The starting design is a helical minibinder of 89 residues, set against a DUF952 domain-containing protein from Chromatiales. It meets the target through its fourth and fifth helices and its C-terminal tail. All structures and binding effects described here are model predictions, which experiments might not bear out.

Target sequence: MLLHICEQADYDRAVKTGVYECASLDNEGFIHCCSESQLPGVVERYYSGRDGLLLLHIDAGKLQARLEYENTVGGEELFPHVYGSIAMDSIVSAEPLSN

Starting design: GVEDLIRQIGDEEFEELFRRLRRILGPEDLERLLRRLLRQLRRRGDRNFRRRAAQVYENAARRLRRARTEEEKEEVLEDTDEYVRNLPY

Structure prediction before any mutation:
Amino acid sequence: MLLHICEQADYDRAVKTGVYECASLDNEGFIHCCSESQLPGVVERYYSGRDGLLLLHIDAGKLQARLEYENTVGGEELFPHVYGSIAMDSIVSAEPLSN
Amino acid sequence: GVEDLIRQIGDEEFEELFRRLRRILGPEDLERLLRRLLRQLRRRGDRNFRRRAAQVYENAARRLRRARTEEEKEEVLEDTDEYVRNLPY
């Protein structure tokens, strides 16, 4: 199970089109994901004090795009990155992010 | 100019990036992008940024090449600055 934190607007658009995309695809070529164990640190470091975000649960087995585990931030931690759009049928749930 | 900006950036690790950017962009757009890169290096030239800068700025260059108006070009530059400022995992 992969987790992705997103803007409500990006999710709403994906509901209409059938495919989830966000700005990081244009900027760096991938969608930022994390594991359950990584989520608390991700929220604290990157999303503290943010409202209006959704947490997506994604079935990695249904992904069509390339999935890479990469160290972008330094240190020893690898984060799952999805190099492409995420089909809506890969998204198991979407819930408000607890912040 | 472009050569002065490359000298001010002065990082060996960006040599390959500069070669690629010269193939993508004309001198005016290249100068604009390199001014943004230099500015960000002065603000936060940490290892996370440096490791990722090549990919981010090459993508920005390809977006600049596709832009059809000055407004679209400025939008690319501003989006790039905002993304790099937050630079997530």
């Amino acid at each position: 199970m992969l987790l992705h934190i997103c803007e409500q607007a990006d999710y709403d658009r994906a509901v209409k089109t059938g495919v989830y995309e966000c700005a990081s695809l244009d900027n760096e070529g991938f969608i930022h994901c994390c594991s359950e164990s990584q989520l608390p640190g991700v929220v604290e470091r990157y999303y503290s004090g943010r409202d209006g975000l959704l947490l997506l649960h994604i079935d990695a087995g249904k992904l069509q795009a390339r999935l890479e585990y990469e160290n972008t931030v330094g240190g020893e931690e690898l984060f799952p990155h999805v190099y492409g759009s995420i089909a809506m049928d890969s998204i198991v749930s979407a819930e408000p992010l607890s912040n | 100019g472009v050569e002065d900006l490359i000298r001010q950036i002065g990082d060996e690790e960006f040599e390959e990036l500069f070669r690629r950017l010269r193939r993508i962009l004309g001198p005016e757009d290249l100068e604009r992008l390199l001014r943004r890169l230099l500015r960000q290096l002065r603000r936060r030239g940490d290892r996370n940024f440096r490791r990722r800068a090549a990919q981010v700025y090459e993508n920005a260059a390809r977006r600049l090449r596709r832009a059809r108006t000055e407004e679209e070009k400025e939008e690319v530059l501003e989006d790039t600055d905002e993304y790099v400022r937050n630079l997530p995992y």

Along helix 4, the binder's Asn48 rests on target Val73, and Arg52 forms a salt bridge with target Glu28 while lying against Thr72. Val56, Asn59 and Arg63 follow the target's Asp26 to Glu28 stretch. From helix 5, Tyr83 hydrogen-bonds to target Glu28 and His32. In the tail, Pro88 touches target His32 and Tyr46, and Tyr89 sits among His32, Cys33, Val42, Tyr46, Tyr47 and Phe79. Each trial mutates the binder in the baseline, the best design so far, which is initially this one.

The first trial puts glutamine in place of Asn48 and is predicted to destabilize the complex greatly. Asparagine lay against target Val73, whereas the variant has no reliable placement. The longer amide may fit poorly beside this nonpolar side chain.

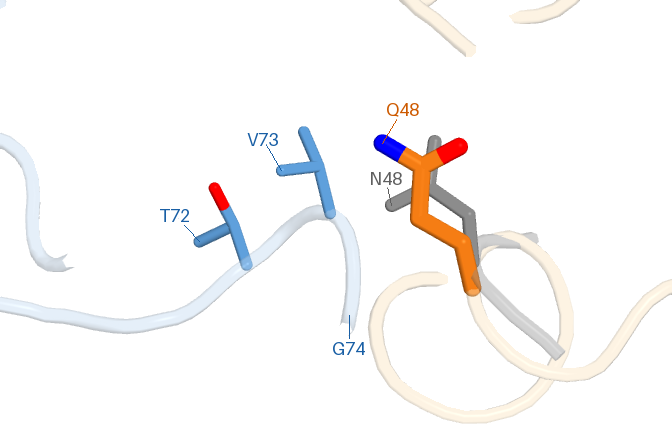
Glutamine in place of Asn48, overlaid on the earlier pose near target Thr72, Val73 and Gly74, with the old side chain gray, the new orange and the target blue. Only one of the repeated predictions is pictured each time, with dashes for its possible hydrogen bonds; the text follows the consensus of the predictions, so the two can differ.

Glutamine in place of Pro88, together with leucine in place of Tyr89, is also predicted to be strongly destabilizing. The tail gives up both rings that met target His32 and Tyr46, and no dependable binding arrangement emerges. The two mutations' effects cannot be separated.

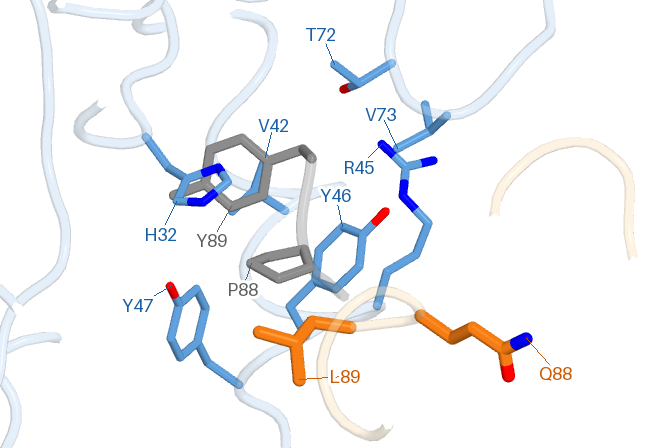
Glutamine at 88 and leucine at 89, overlaid on the earlier pose near target His32, Val42, Tyr46 and Tyr47.

Leucine in place of Asn48, with asparagine in place of Asp79, is predicted to stabilize the complex, and both enter the baseline. Leu48 only grazes target Val73 and Gly74, and binder position 79 stays marginal to target Asn27. Tyr83 and the Tyr89 backbone even lose their hydrogen bonds to target His32. Less negative charge near an acidic patch might help, but the contacts do not explain the gain, and neither mutation can claim it alone.

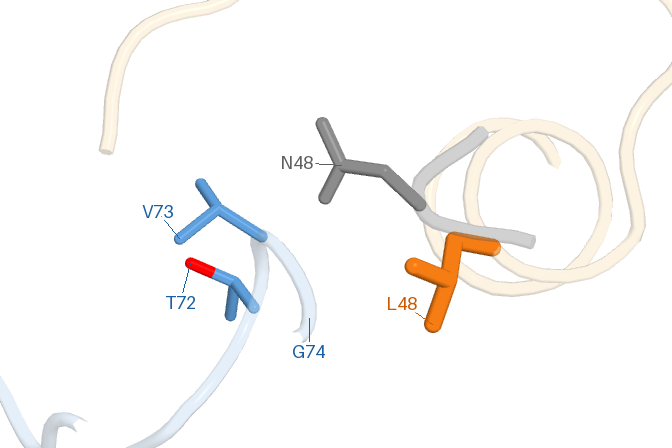
Leucine in place of Asn48, beside target Thr72, Val73 and Gly74.

With asparagine in place of Arg63, predicted stability falls sharply. The arginine only brushes target Asp26 and Asn27, yet the variant cannot be placed with confidence. Its reach and positive charge near the aspartate may matter more than that light contact suggests.

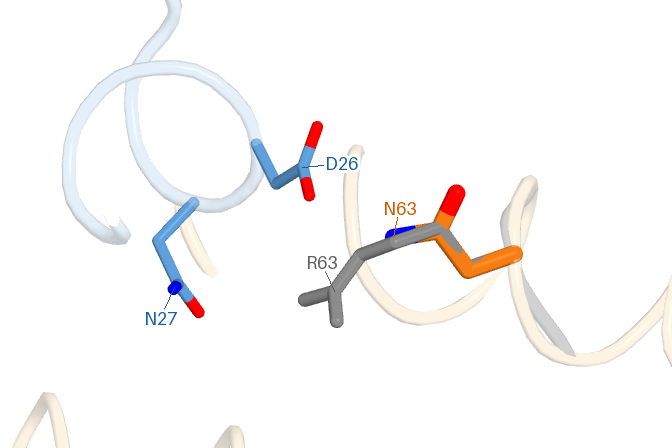
Asparagine in place of Arg63, overlaid on the earlier pose near target Asp26 and Asn27.

Asparagine in place of Tyr83 is predicted to destabilize the complex severely. The tyrosine covers target Ser24, Asn27 and Glu28 and hydrogen-bonds to the glutamate. A short amide probably cannot span that surface, and the binder's position becomes uncertain.

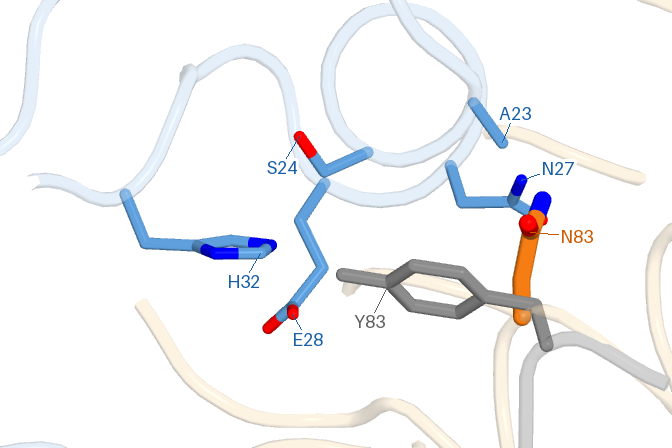
Asparagine in place of Tyr83, overlaid on the earlier pose near target Ser24, Asn27, Glu28 and His32.

A trial of methionine in place of Arg51 brings a large predicted destabilization. The arginine has no lasting partner, while methionine settles against target Thr72 and Gly74. Arg52 gains a hydrogen bond to target His32, but the Tyr89 backbone loses its bond to target His81. The added contact may come at the cost of the tail's seating.

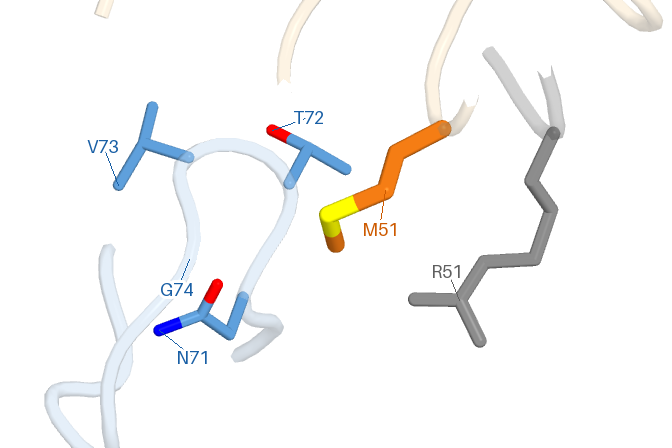
Methionine in place of Arg51, beside target Asn71 through Gly74.

Isoleucine in place of Leu48, combined with proline in place of Tyr89, is predicted to destabilize the complex. Ile48 presses on target Val73. Pro89 keeps target Val42, Tyr46, Phe79 and the backbone bond to His81, and adds Val73, but lets go of His32, Cys33 and Tyr47. A partly emptied pocket is a plausible cause, though isoleucine may contribute.

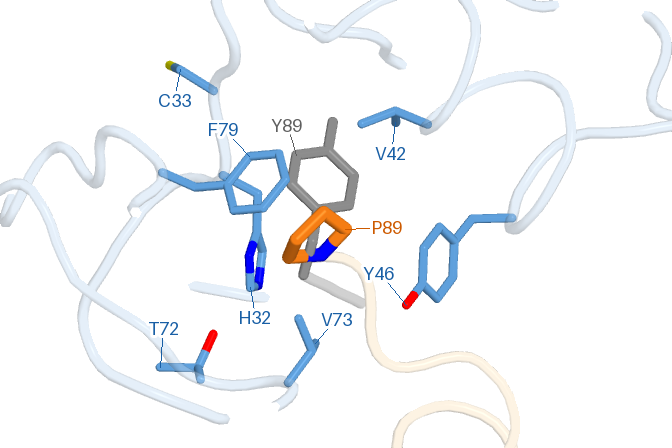
Proline in place of Tyr89, with target His32, Cys33, Val42, Tyr46 and Phe79.

Histidine in place of Arg51 is predicted to be heavily destabilizing. No steady target contact is given up, yet the variant finds no convincing pose. Since methionine also fares badly, arginine's charge or its support of the helix may matter, although the contacts leave this open.

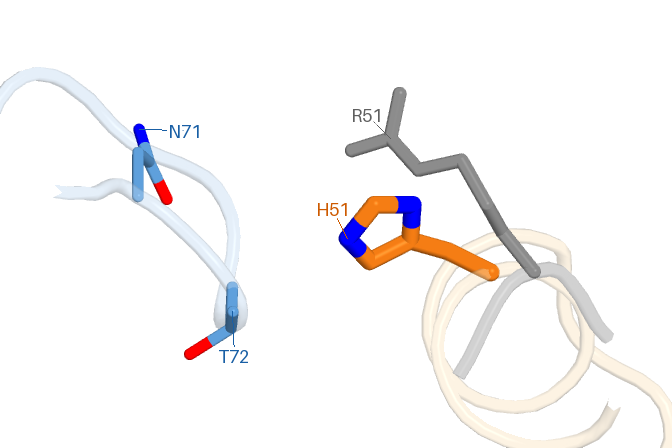
Histidine in place of Arg51, overlaid on the earlier pose near target Asn71 and Thr72.

For tyrosine in place of Pro88, the prediction is a far less stable complex. Proline leans on target His32, and without it the docking is unresolved. A broad, rigid ring may be hard to accommodate beside the target's own aromatic residues.

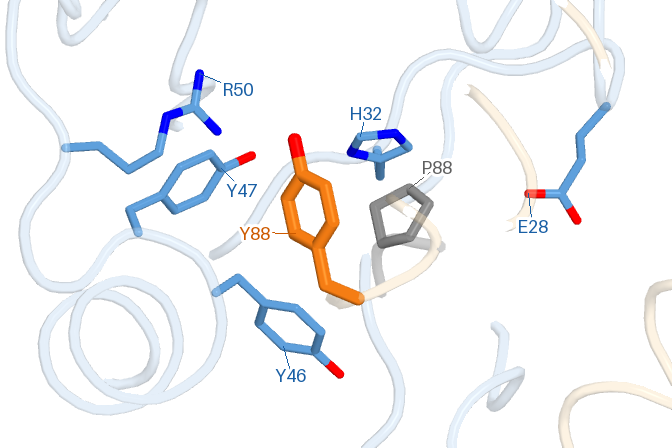
Tyrosine in place of Pro88, overlaid on the earlier pose near target His32, Tyr46 and Tyr47.

Valine in place of Tyr89 is predicted to destabilize the complex greatly. No trustworthy pose remains. Valine is hydrophobic but presumably too small to reach across the pocket lined by target His32, Val42, Tyr46, Tyr47 and Phe79.

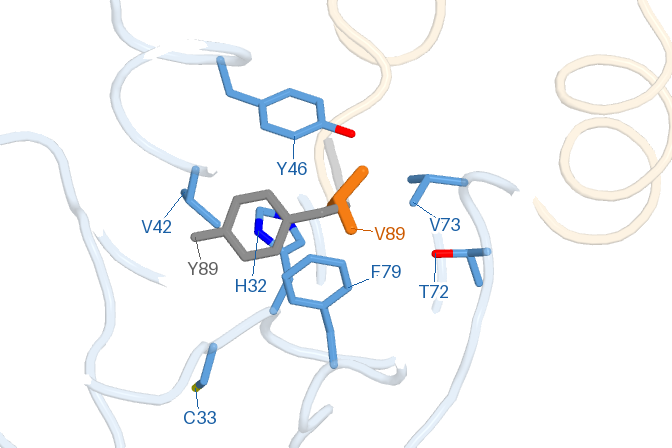
Valine in place of Tyr89, overlaid on the earlier pose among target His32, Val42, Tyr46 and Phe79.

Pairing isoleucine in place of Gln55 with valine in place of Tyr89 again gives a steep predicted loss of stability. Gln55 skims target Asn27 and Glu28, whereas Ile55 lies against Glu28 and Thr72. Val89, however, retains only target Tyr46, and Asn59 loses its bond to the target's Asn27 backbone. The new helix packing apparently cannot compensate for the vacated pocket.

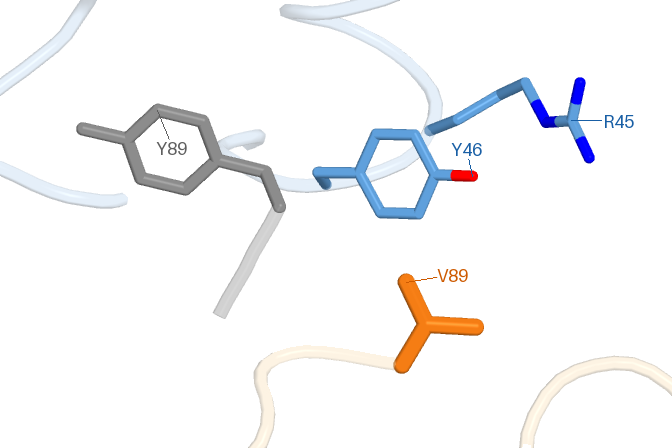
Valine in place of Tyr89 near target Arg45 and Tyr46, with the old binder overlaid on the new pose.

Valine in place of Tyr83 is predicted to be deeply destabilizing. It has no hydroxyl for target Glu28 and no ring to cover Ser24 and Asn27, and the binding mode is left undetermined. Taken with asparagine, this suggests that a small side chain falls short here, whether polar or not.

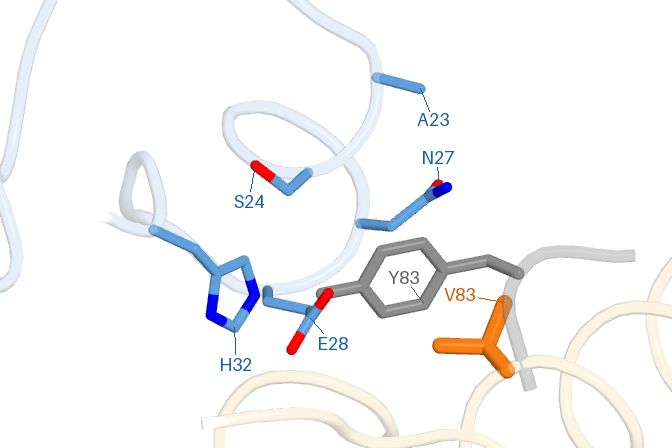
Valine in place of Tyr83, near target Ser24, Asn27, Glu28 and His32.

Glutamine in place of Leu17 is predicted to stabilize the complex and is carried into the baseline. This helix 2 position makes no persistent target contact with either residue, although binder Val56 now also rests on target Asn27. The benefit is probably indirect, perhaps through a shift in how the helices sit.

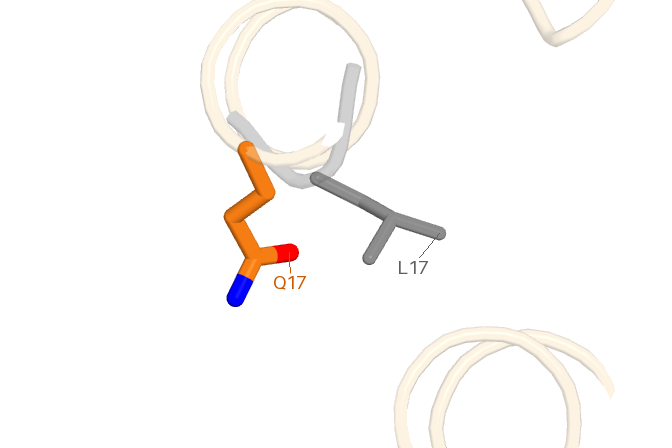
Glutamine in place of Leu17, with no target residue close enough to be drawn.

Leucine in place of Asn59, alongside aspartate in place of Tyr89, is predicted to destabilize the complex severely. The variant has no well-defined placement. Leucine's side chain cannot hydrogen-bond to the target's Asn27 backbone, and aspartate offers a charge to a largely aromatic pocket, so either could be responsible.

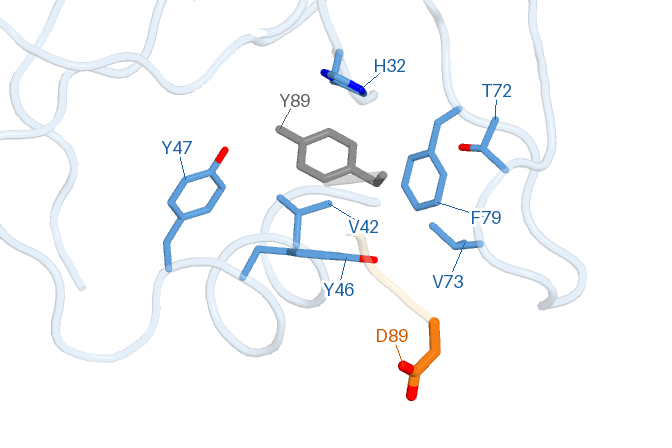
Aspartate in place of Tyr89, overlaid on the earlier pose among target His32, Val42, Tyr46, Tyr47 and Phe79.

A large destabilization is predicted for methionine in place of Leu87. Both side chains make only glancing contact with target Glu28 and Tyr46, so the interface offers no explanation. Leucine may help hold the tail in shape.

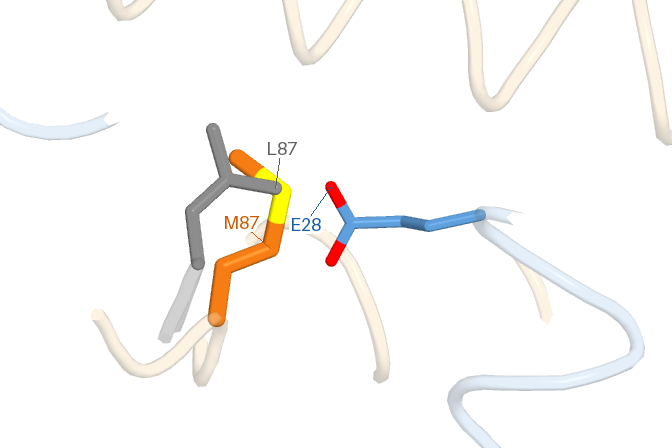
Methionine in place of Leu87, near target Glu28.

Lysine in place of Arg52 is predicted to destabilize the complex greatly. Arginine joins a salt bridge with target Glu28 to a hydrogen bond with the Thr72 backbone. Lysine keeps the charge but yields no credible pose, which suggests that the broad guanidinium group is needed to serve both partners.

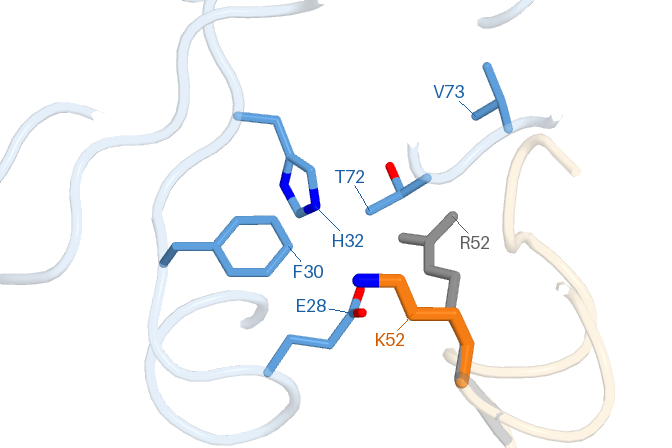
Lysine in place of Arg52, overlaid on the earlier pose near target Glu28, His32 and Thr72.

With methionine in place of Leu48, the complex is predicted to be much less stable. Leucine skirts the target's Asn71 to Gly74 loop, while methionine bears on Thr72, Val73 and Gly74. The Tyr89 backbone trades its bond to target His81 for one to the His32 backbone. As with methionine at 51, closer packing on this loop may displace the tail.

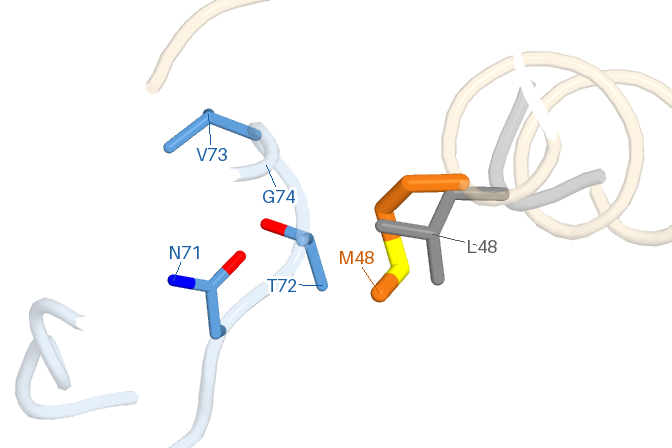
Methionine in place of Leu48, beside target Asn71 through Gly74.

Arginine in place of Pro88 is predicted to stabilize the complex and joins the baseline. Where proline touches only target His32, arginine also lies along Tyr46 and Tyr47 and hydrogen-bonds to Tyr47. Its flexible chain and flat, charged tip suit aromatic surroundings, and may fit where tyrosine's rigid ring does not.

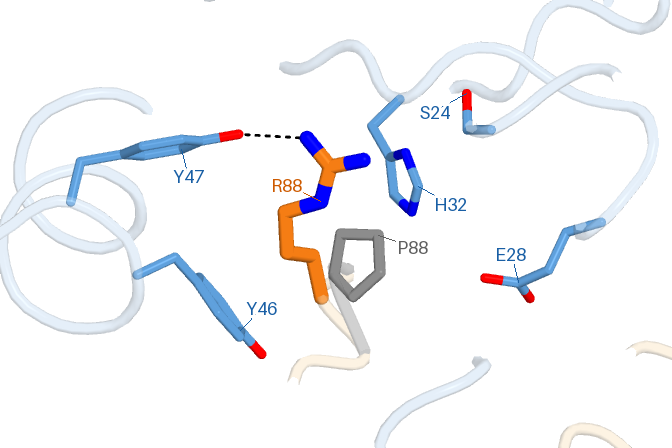
Arginine in place of Pro88, with target His32, Tyr46 and Tyr47.

Histidine in place of Gln55, with methionine in place of Arg63, is predicted to be strongly destabilizing. Glutamine scarcely meets target Asn27, while His55 bonds to the Asp26 backbone and packs against Glu28 and Gly29. Met63 leaves the interface, forfeiting the hydrogen bonds that arginine by now makes to target Asn27 and the Asp26 backbone. Arg52 and Asn59 also lose their bonds to the target backbone. This agrees with the earlier cost of replacing Arg63, though histidine may share the blame.

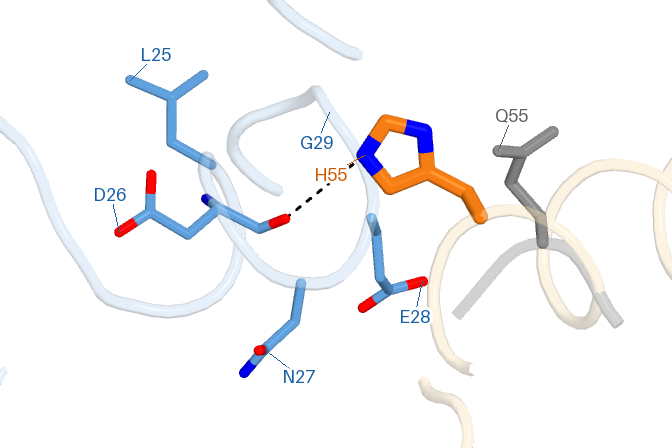
Histidine in place of Gln55, beside target Leu25 through Gly29.

The best design overall carries glutamine in place of Leu17, leucine in place of Asn48, asparagine in place of Asp79 and arginine in place of Pro88. Its modelled interface is confident, and its complex is predicted to be far more stable than the starting one.

Final design: GVEDLIRQIGDEEFEEQFRRLRRILGPEDLERLLRRLLRQLRRRGDRLFRRRAAQVYENAARRLRRARTEEEKEEVLENTDEYVRNLRY

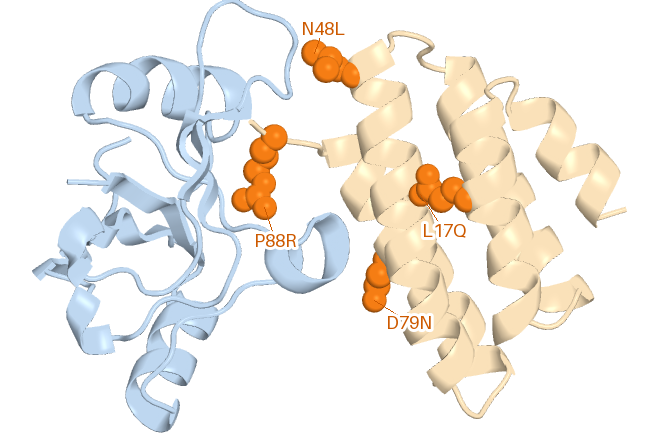
The whole final complex, with the target pale blue, the binder pale orange and side chains that differ from the start as orange spheres.

For this target, the predictions favor a binder that holds both the polar Asp26 to Glu28 stretch and the aromatic pocket around His32 and Tyr46. The first calls for arginine at binder position 52 to link target Glu28 and Thr72, tyrosine at 83 to cover and bond to Glu28, and arginine at 63 to reach Asp26 and Asn27. Val56 adds compact packing and Asn59 a bond to the target backbone, though neither is tested alone. The pocket favors tyrosine at 89, with its backbone bonded to target His81, and arginine at 88 against target Tyr47. Outside these main contacts, the predictions support keeping Gln17, Arg51, Leu87 and the pair of Leu48 and Asn79. They weigh against smaller side chains at 83 or 89, lysine at 52, tyrosine at 88, and methionine pressed against the target's Thr72 to Gly74 loop, where extra contact accompanies a loss of the tail's bond to His81.